Substitutions in an antibody Fv against CzrA

The target is the HTH-type transcriptional repressor CzrA from Arachnia, possibly just one domain of it: MDGVPAARISDYEPVSALFKALANPVRAAIVHLLSDRERTVGQLVEALGLPQPLVSQHLRVLRGALMVATRRQGQEIWYSVCDQHVAHILGDAMKHTQEGKHDHDH

The starting Fv, with its heavy and light chains each numbered sequentially: VH: QVQLQQSDAELVKPGASVKISCKASGYTDRIYTIHWVKQKPEQGLEWIGYIFPGIGLTKYNEKFKGKATLTADKSSSTAYMQLNSLTSEDSAVYFCKMNITYYWGQGTTLTVSS VL: DIVMTQSQKFMSTSLGNRVSVTCKASQNVGSNVAWFQQKPGQSPKTLIYSADRRNSGVPDRFTGSGSGTDFTLTINNVQSEDLAEYFCQQYYGYVFTFGGGTKLEIK

The predicted pose of the binder on its target:
């Protein structure tokens, strides 16, 4: 008997949590900025031009959703995407929305 | 090289509205905010608010709510600030600036004749 | 709102000297402070961000220091082109605020 278990709704909960974390444009922008290199909170504030408490709160949400990781170096905390899957998911989503742009931008 | 080009000086009557533009050029990264700053002689600098053109997020200094409206056209990389119900207290130089550390625009002088 | 106070409105110095411009925040802003230089008739120019990081193209004689509530812009070996007004700004709060400015003059 070659049993592949039927998918359960609970199998999709981690995937749903990932997309809920990206369902905010500021958080998507943060993940995009972290896709090519590590950055500190200060560097993200600088690149986004947003208040630090706002950026820090979004980073907390992304970290809790396991989309970003931290490492400490000296007095600074460096943020990065957890892995290349996160970067590819966002990259593919951005490509998809750009390819559909004709249908919605006129 | 990144440049912020603002629209020309304006001379307007009290009660009118004006729309000041700020066009970003030479910037390849589309993730940025445009901040607006008011400068009157002898009164220093006041932050008006920001717009995040890529996502349309705005935030205003409470002092300028109802006075200023921030918009953007991301396809042309242009941000706008509309100032309503103008009085002589609105006469100032208005700057746009990109993010925290990037460029300032050249300024737009607004004169409200009274 | 977070008040940024530059207690020295005017400073006078000689070429080659070291000057320090101070800025105090009414509450802890971490390192979220920028310094700007504005020459007469010109737009501001960003010198320092994150309290102590020099913006691209800014001479190394400009240094920033401090965190929390007390911040300093230090200009070593003052040059004639450094004659300007200097402003601090905090970007920690949801409303950004500037210091009142410090005008630097040469005797």
């Amino acid at each position: 008997m070659d049993g592949v278990p039927a998918a359960r709704i609970s199998d999709y909960e981690p995937v749903s949590a990932l997309f809920k974390a990206l369902a905010n444009p500021v958080r998507a922008a943060i993940v995009h900025l972290l896709s090519d290199r590590e950055r500190t909170v200060g560097q993200l504030v600088e690149a986004l031009g947003l208040p630090q408490p706002l950026v820090s709160q979004h980073l907390r949400v992304l970290r809790g959703a396991l989309m970003v990781a931290t490492r400490r170096q000296g007095q600074e905390i460096w943020y990065s995407v957890c892995d290349q899957h996160v970067a590819h998911i966002l990259g593919d989503a951005m490509k998809h929305t750009q390819e559909g742009k004709h249908d919605h931008d006129h | 090289q990144v440049q912020l080009q603002q629209s020309d000086a304006e001379l307007v009557k009290p009660g009118a509205s004006v729309k000041i533009s700020c066009k970003a050029s030479g910037y390849t990264d589309r993730i940025y905010t445009i901040h607006w700053v008011k400068q009157k002689p002898e009164q220093g600098l006041e932050w008006i608010g920001y717009i995040f053109p890529g996502i349309g997020l705005t935030k205003y200094n409470e002092k300028f709510k109802g006075k200023a409206t921030l918009t953007a056209d991301k396809s042309s990389s242009t941000a706008y600030m509309q100032l309503n119900s103008l009085t002589s207290e609105d006469s100032a130089v208005y700057f746009c600036k990109m993010n925290i550390t990037y460029y300032w625009g050249q300024g737009t002088t607004l004169t409200v004749s009274s | 709102d977070i008040v940024m106070t530059q207690s020295q409105k005017f400073m006078s110095t000689s070429l080659g000297n070291r000057v320090s411009v101070t800025c105090k925040a009414s509450q802890n802003v971490g390192s979220n402070v920028a310094w700007f230089q504005q020459k007469p008739g010109q737009s501001p120019k960003t010198l320092i961000y994150s309290a102590d990081r020099r913006n691209s193209g800014v001479p190394d004689r400009f240094t920033g220091s401090g965190s929390g509530t007390d911040f300093t812009l230090t200009i070593n070996n003052v040059q004639s082109e450094d004659l300007a007004e200097y402003f601090c700004q905090q970007y920690y709060g949801y409303v950004f605020t500037f210091g009142g400015g410090t005008k630097l003059e040469i005797k």

All structures here are computed, and the effect of each substitution is inferred from the predicted interface rather than measured.

Round 1. Q: Is the variant with heavy Y32I and I100Y predicted to lose affinity for the target? A: Yes, predicted affinity falls. In the parent, heavy Tyr32 grazes target Ala47 and Leu48, while heavy Ile100 rests against target Gly49. The variant cannot be placed reliably, so its contacts are unknown. A tyrosine ring may be too bulky at 100, but either change could be responsible.

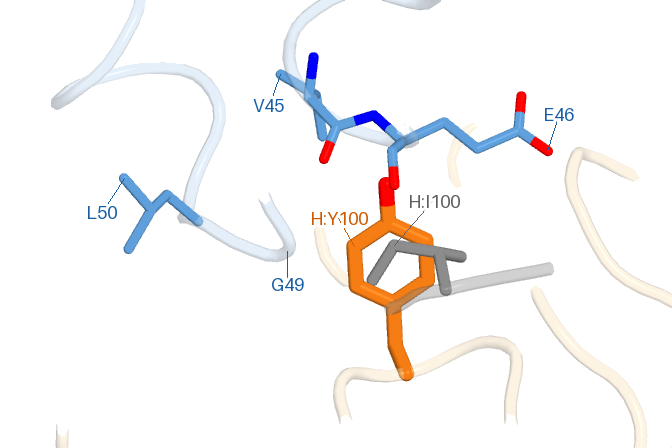
Heavy I100Y near target Val45, Glu46, Gly49 and Leu50, with the old side chain gray, the new one orange and the target blue. The close-ups each come from a single predicted structure, whose polar contacts are dashed; a bond that most other predictions lack is treated as absent in the text.

Round 2. Q: What does light G30K do to predicted binding? A: Nothing notable; it holds steady. Neither glycine nor lysine makes lasting contact with the target from this CDR-L1 position, so the added charge seems to find no partner. The parent stays.

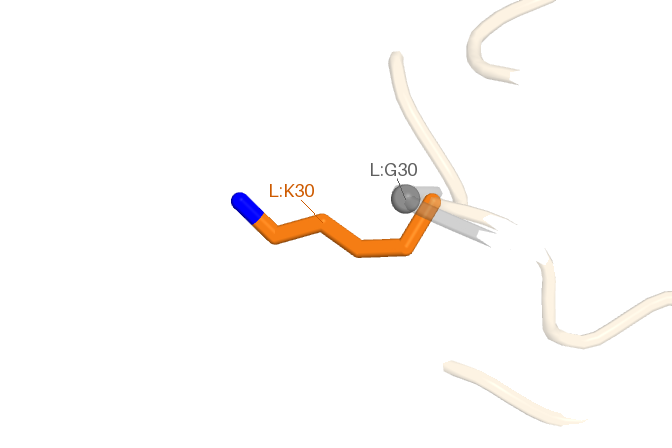
Light G30K, with no target residue near enough to draw.

Round 3. Q: Would a variant with heavy I55V and T101P bind better or worse than the parent? A: Worse, by prediction. Heavy Ile55 in CDR-H2 leans on target Pro25, whereas heavy Thr101 in CDR-H3 stays clear of the target. No dependable complex emerges for the variant. Valine may shorten a useful hydrophobic contact, or proline may constrain the loop unfavorably.

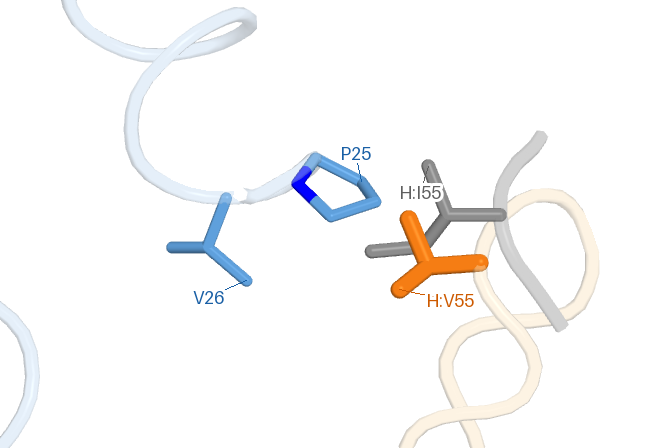
Heavy I55V beside target Pro25 and Val26.

Round 4. Q: Does light F96W make the antibody bind better? A: Yes, predicted binding goes up, and this variant becomes the parent. Light Phe96 in CDR-L3 touches target Pro51, yet the tryptophan has no consistent target contact. Instead, heavy Ile31 gains a contact with target Ala29. The benefit may be indirect, with the larger ring adjusting how the heavy and light domains sit together.

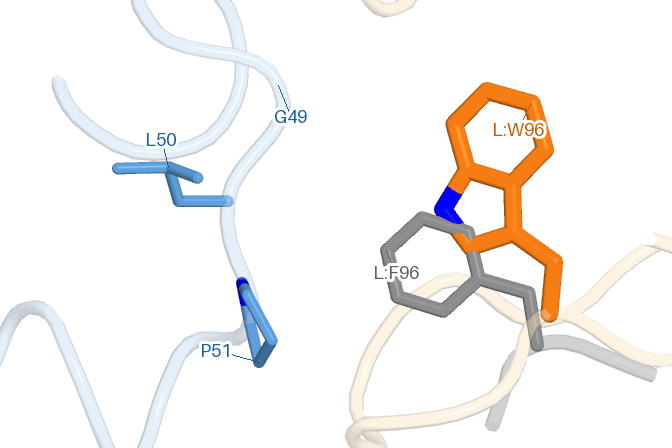
Light F96W near target Gly49, Leu50 and Pro51.

Round 5. Q: Should heavy I100L and light Y94R go into affinity maturation? A: No; together they are predicted to undermine binding severely. In the parent, heavy Ile100 meets target Glu46, and light Tyr94 lies across target Pro51, Pro53 and Leu54. The variant's pose is too uncertain to read. Charged arginine seems a poor match for that nonpolar patch, although leucine's different branching could also matter.

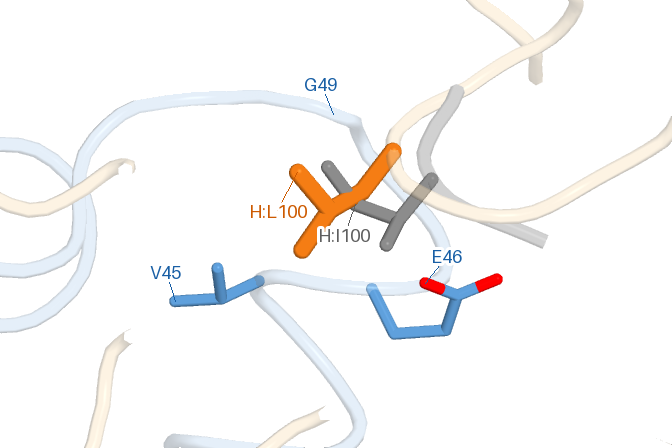
Heavy I100L near target Val45, Glu46 and Gly49.

Round 6. Q: Is affinity expected to drop with heavy F52V and light Y92E? A: Yes, and steeply. Heavy Phe52 covers target Leu48 and Leu50. Light Tyr92 sits against target Gln52 and Pro53, with a main-chain hydrogen bond to that glutamine. The variant yields no trustworthy pose. Replacing both rings, one with a small side chain and one with an acid, probably removes much of the nonpolar contact.

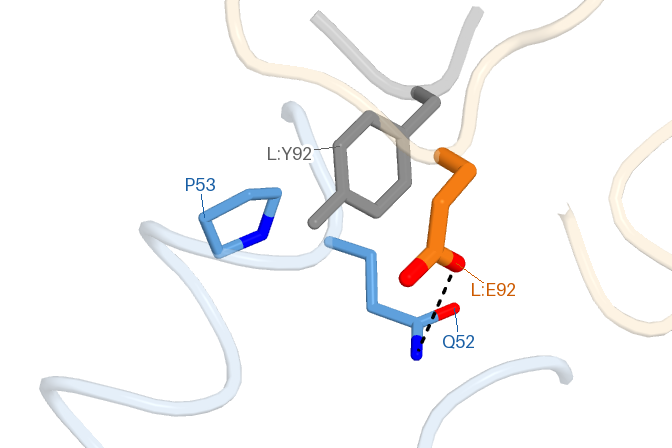
Light Y92E beside target Gln52 and Pro53.

Round 7. Q: What does heavy Y102R do to modelled binding? A: Very little. This CDR-H3 position does not engage the target as either tyrosine or arginine, which may explain why such a different side chain is tolerated. The parent is unchanged.

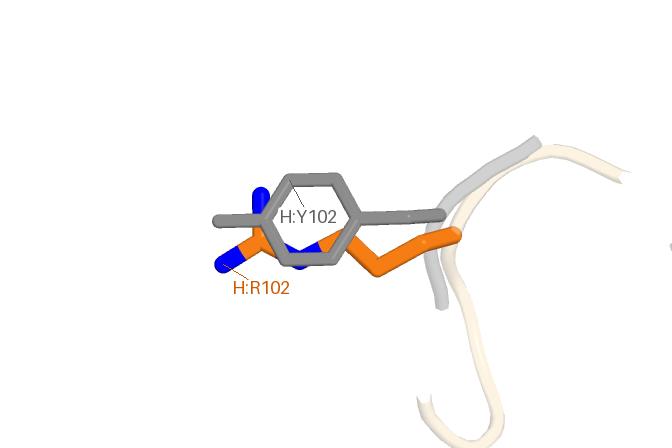
Heavy Y102R, with no target residue within drawing range.

Round 8. Q: Would light G30K with light V33L bind better or worse than the parent? A: Neither; the prediction is about the same. Light Lys30 now brushes target Gln52, which the glycine does not, while light position 33 stays off the target with either side chain. So faint a touch apparently adds little, and neither substitution is kept.

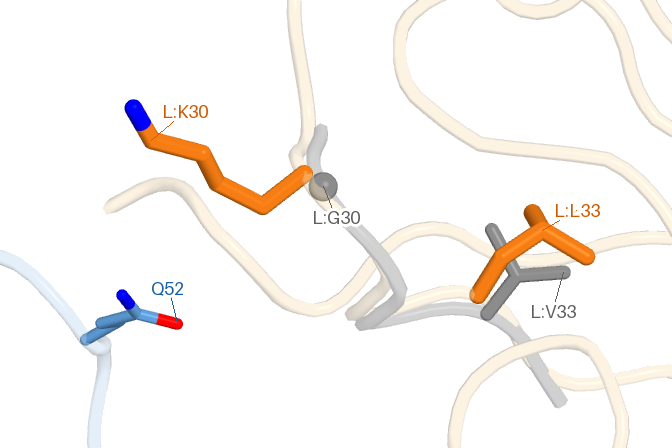
Light G30K and V33L, with target Gln52.

Round 9. Q: Do heavy T101G and Y102R make the antibody bind better? A: Yes, predicted binding rises sharply, and both join light F96W in the new parent. Neither position contacts the target before or after. However, heavy Ile100 now reaches target Val45, and light Trp96 settles against target Gly49. Glycine's backbone freedom may let CDR-H3 seat itself more closely. Since Y102R alone is neutral in round 7, the gain appears to need Gly101, either by itself or together with the arginine.

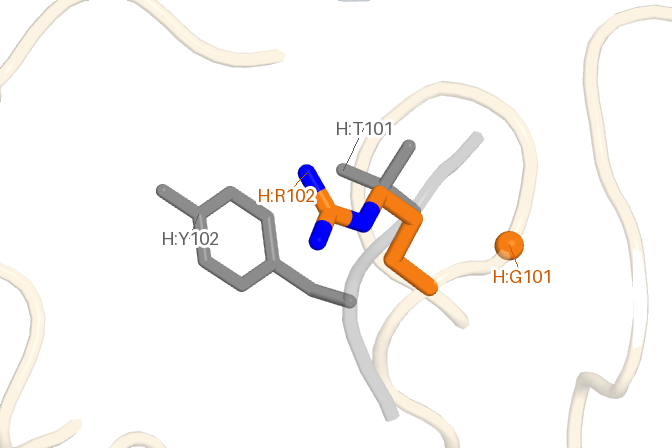
Heavy T101G and Y102R, with the old binder overlaid on the new pose and no target residue near enough to draw.

Round 10. Q: Should heavy I31T and light Y94F be carried forward? A: No; the pair is predicted to weaken binding. Heavy Ile31 in CDR-H1 nestles against target Ala29 and His32, but the smaller, polar threonine only skims target Ala29, Ala47 and Leu48. Light Phe94 keeps target Pro51 and Pro53 but loses the tyrosine's contact with Leu54. Both sites loosen, so either could account for the decline.

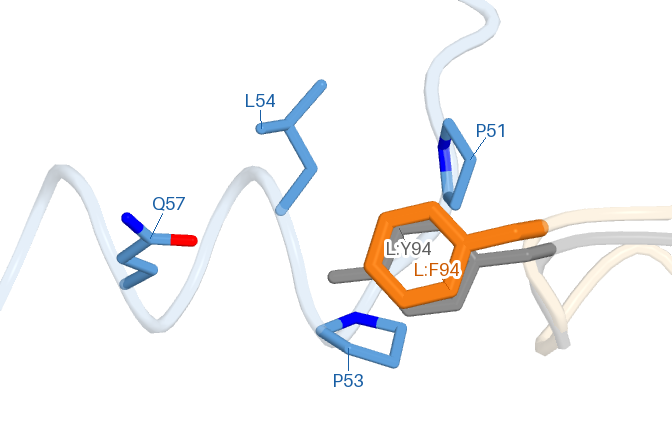
Light Y94F with target Pro51, Pro53, Leu54 and Gln57.

Round 11. Q: Does the variant with heavy N99S and light Y92R lose predicted affinity? A: Yes, it does. Heavy Ser99 preserves the asparagine's hydrogen bond to the backbone of target Ala47 but no longer touches Gly49. Light Arg92 keeps its main-chain bond and contact with target Gln52 but leaves Pro53. Heavy Ile100 also loses target Val45, and light Tyr94 loses target Leu54. Retaining these hydrogen bonds seems insufficient when the surrounding fit slackens.

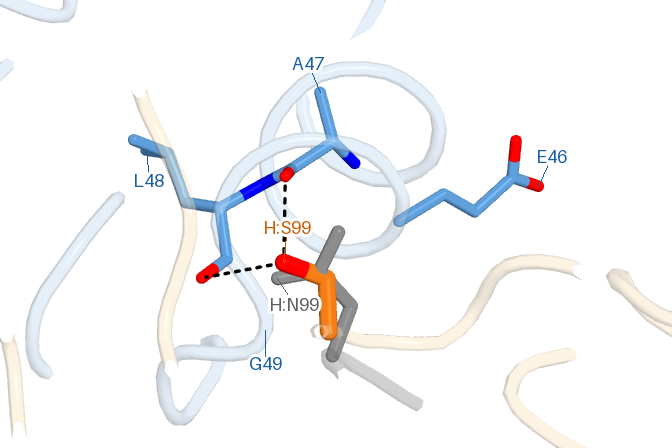
Heavy N99S beside target Glu46, Ala47, Leu48 and Gly49.

Round 12. Q: What does light G30K do to binding in the current parent? A: Predicted binding is essentially unchanged. As in round 8, the lysine makes only a glancing approach to target Gln52, where glycine makes none. This position seems too peripheral for lysine to help, and light Gly30 stays.

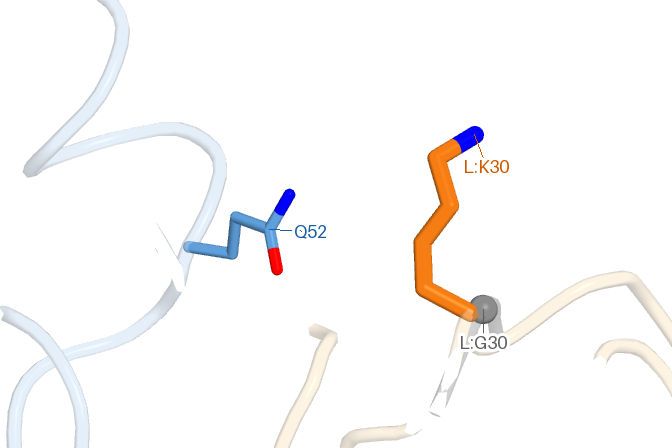
Light G30K near target Gln52.

Round 13. Q: Would a variant with heavy G101P and light V95S bind better or worse than the parent? A: Far worse, according to the prediction. Heavy Pro101 gains a contact with target Glu46, while light position 95 remains off the target. Meanwhile, heavy Ile100 loses target Val45, light Trp96 loses target Gly49, and light Ser50 loses its hydrogen bond to target Glu46. The contacts gained in round 9 thus disappear, which fits a need for flexibility at heavy 101, though V95S may contribute.

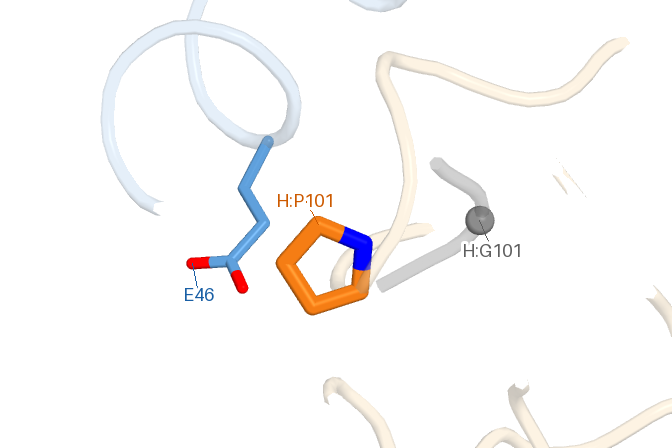
Heavy G101P near target Glu46, with the old binder overlaid on the new pose.

Round 14. Q: Do heavy F52Y and light Y92F improve binding? A: No, predicted binding is much weaker. Heavy Tyr52 keeps the phenylalanine's contact with target Val26 but gives up Leu48. Light Phe92 holds on to target Gln52, main-chain bond included, but loses Pro53. Heavy Tyr50 picks up target Pro51, apparently without compensating. Adding a hydroxyl to one ring and removing it from another looks conservative, yet each site sheds a nonpolar contact, and their shares of the loss are unknown.

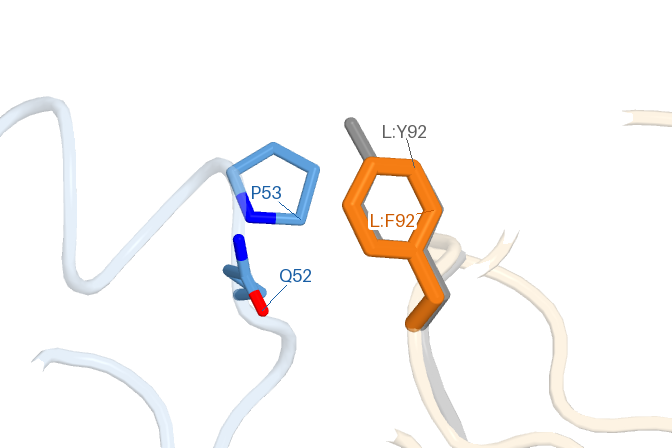
Light Y92F beside target Gln52 and Pro53.

Round 15. Q: Should heavy H35Y and light Y94W go into affinity maturation? A: No; they are expected to cost a great deal of affinity. Heavy Tyr35 still hydrogen-bonds to the backbone of target Gly49, as histidine does. Light Trp94 retains target Pro53 and Leu54 but loses Pro51. Heavy Thr33 and Tyr50 gain contacts with target Gly49 and Pro51 respectively, while heavy Ile100 leaves target Val45 and light Ser50 loses its bond to target Glu46. The larger rings may be shifting the target within the site.

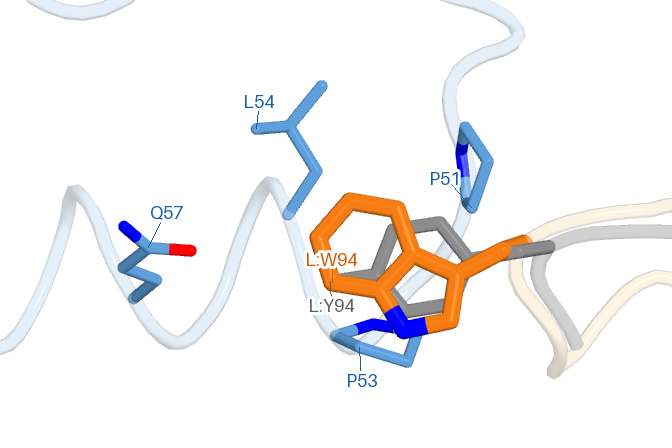
Light Y94W with target Pro51, Pro53, Leu54 and Gln57.

Round 16. Q: Is affinity predicted to suffer with heavy Y50S and light N32Y? A: Yes, badly. In the parent, heavy Tyr50 presses against target Leu50, and light Asn32 hydrogen-bonds to target Gln52. The variant finds no convincing placement. Serine is probably too small to cover the leucine, and tyrosine may be too long to reproduce the asparagine's bond.

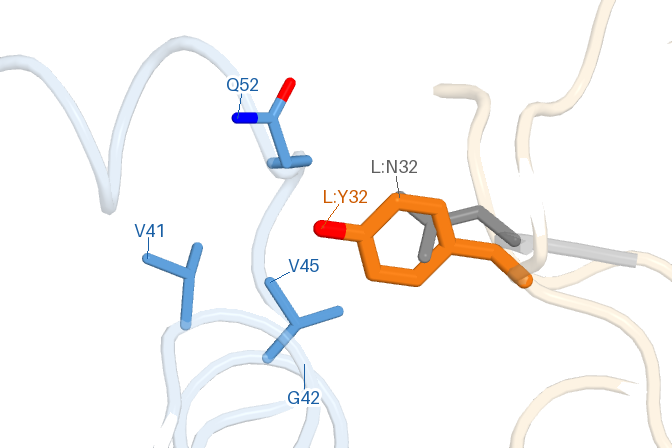
Light N32Y near target Val41, Gly42, Val45 and Gln52.

Round 17. Q: What do heavy H35L and light G93F do to binding? A: They greatly weaken it in the prediction. Heavy His35 bonds to the backbone of target Gly49, and light Gly93 lies just within reach of target Pro51. The variant's binding mode is unresolved. Leucine's side chain cannot form that hydrogen bond, and phenylalanine may crowd a spot that glycine leaves open.

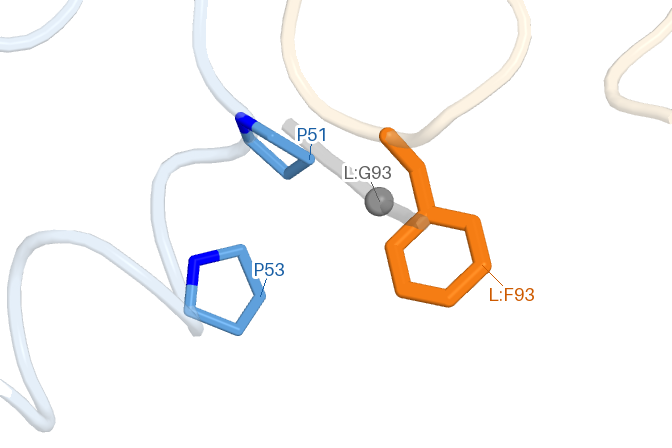
Light G93F near target Pro51 and Pro53.

The best design is the parent from round 9, carrying light F96W and heavy T101G and Y102R. It is predicted to bind far better than the starting Fv, with moderate confidence in its modelled interface.

Its sequence is: VH: QVQLQQSDAELVKPGASVKISCKASGYTDRIYTIHWVKQKPEQGLEWIGYIFPGIGLTKYNEKFKGKATLTADKSSSTAYMQLNSLTSEDSAVYFCKMNIGRYWGQGTTLTVSS VL: DIVMTQSQKFMSTSLGNRVSVTCKASQNVGSNVAWFQQKPGQSPKTLIYSADRRNSGVPDRFTGSGSGTDFTLTINNVQSEDLAEYFCQQYYGYVWTFGGGTKLEIK

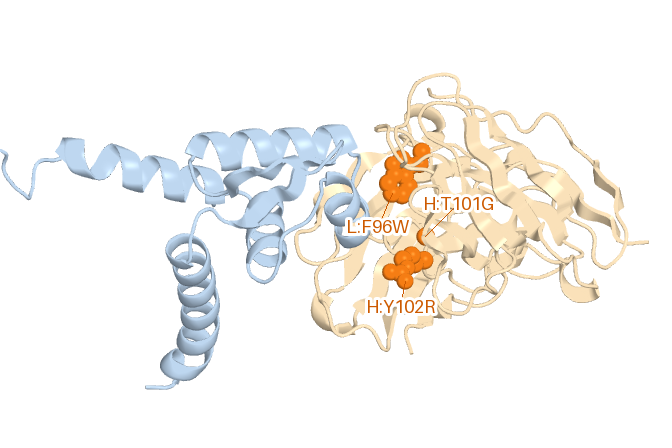
The final complex, with the target pale blue, the binder pale orange and the side chains that differ from the start as orange spheres.

The predictions favor a binder that wraps the target's Gly49–Pro51 loop and its flanking helices. Heavy Thr33, His35 and Asn99 supply compact hydrogen-bonding side chains for the backbone of target Ala47 to Gly49. Target Glu46 takes a hydrogen bond from light Ser50 and a salt bridge from light Arg53, while target Gln52 bonds to light Asn32 and the main chain of light Tyr92.

Closely fitted hydrophobic and aromatic side chains surround these bonds. Heavy Ile31 meets target Ala29 and His32, heavy Ile55 meets target Pro25, and heavy Phe52 meets target Val26 and Leu48. Heavy Tyr50 covers target Leu50, and heavy Ile100 joins light Tyr49 and Tyr91 over target Val45 and Glu46. Light Tyr92 and Tyr94 together span target Pro51 to Leu54.

The predicted gains come from beside these contacts, with tryptophan at light 96 and glycine at heavy 101, the latter accompanied by Arg102. Lysine at light 30 offers no clear benefit. The predictions argue against proline at heavy 101 and against shrinking, enlarging or charging the main contact residues, even by swapping one aromatic ring for another. Those losses all come from paired substitutions, so each individual warning remains an inference.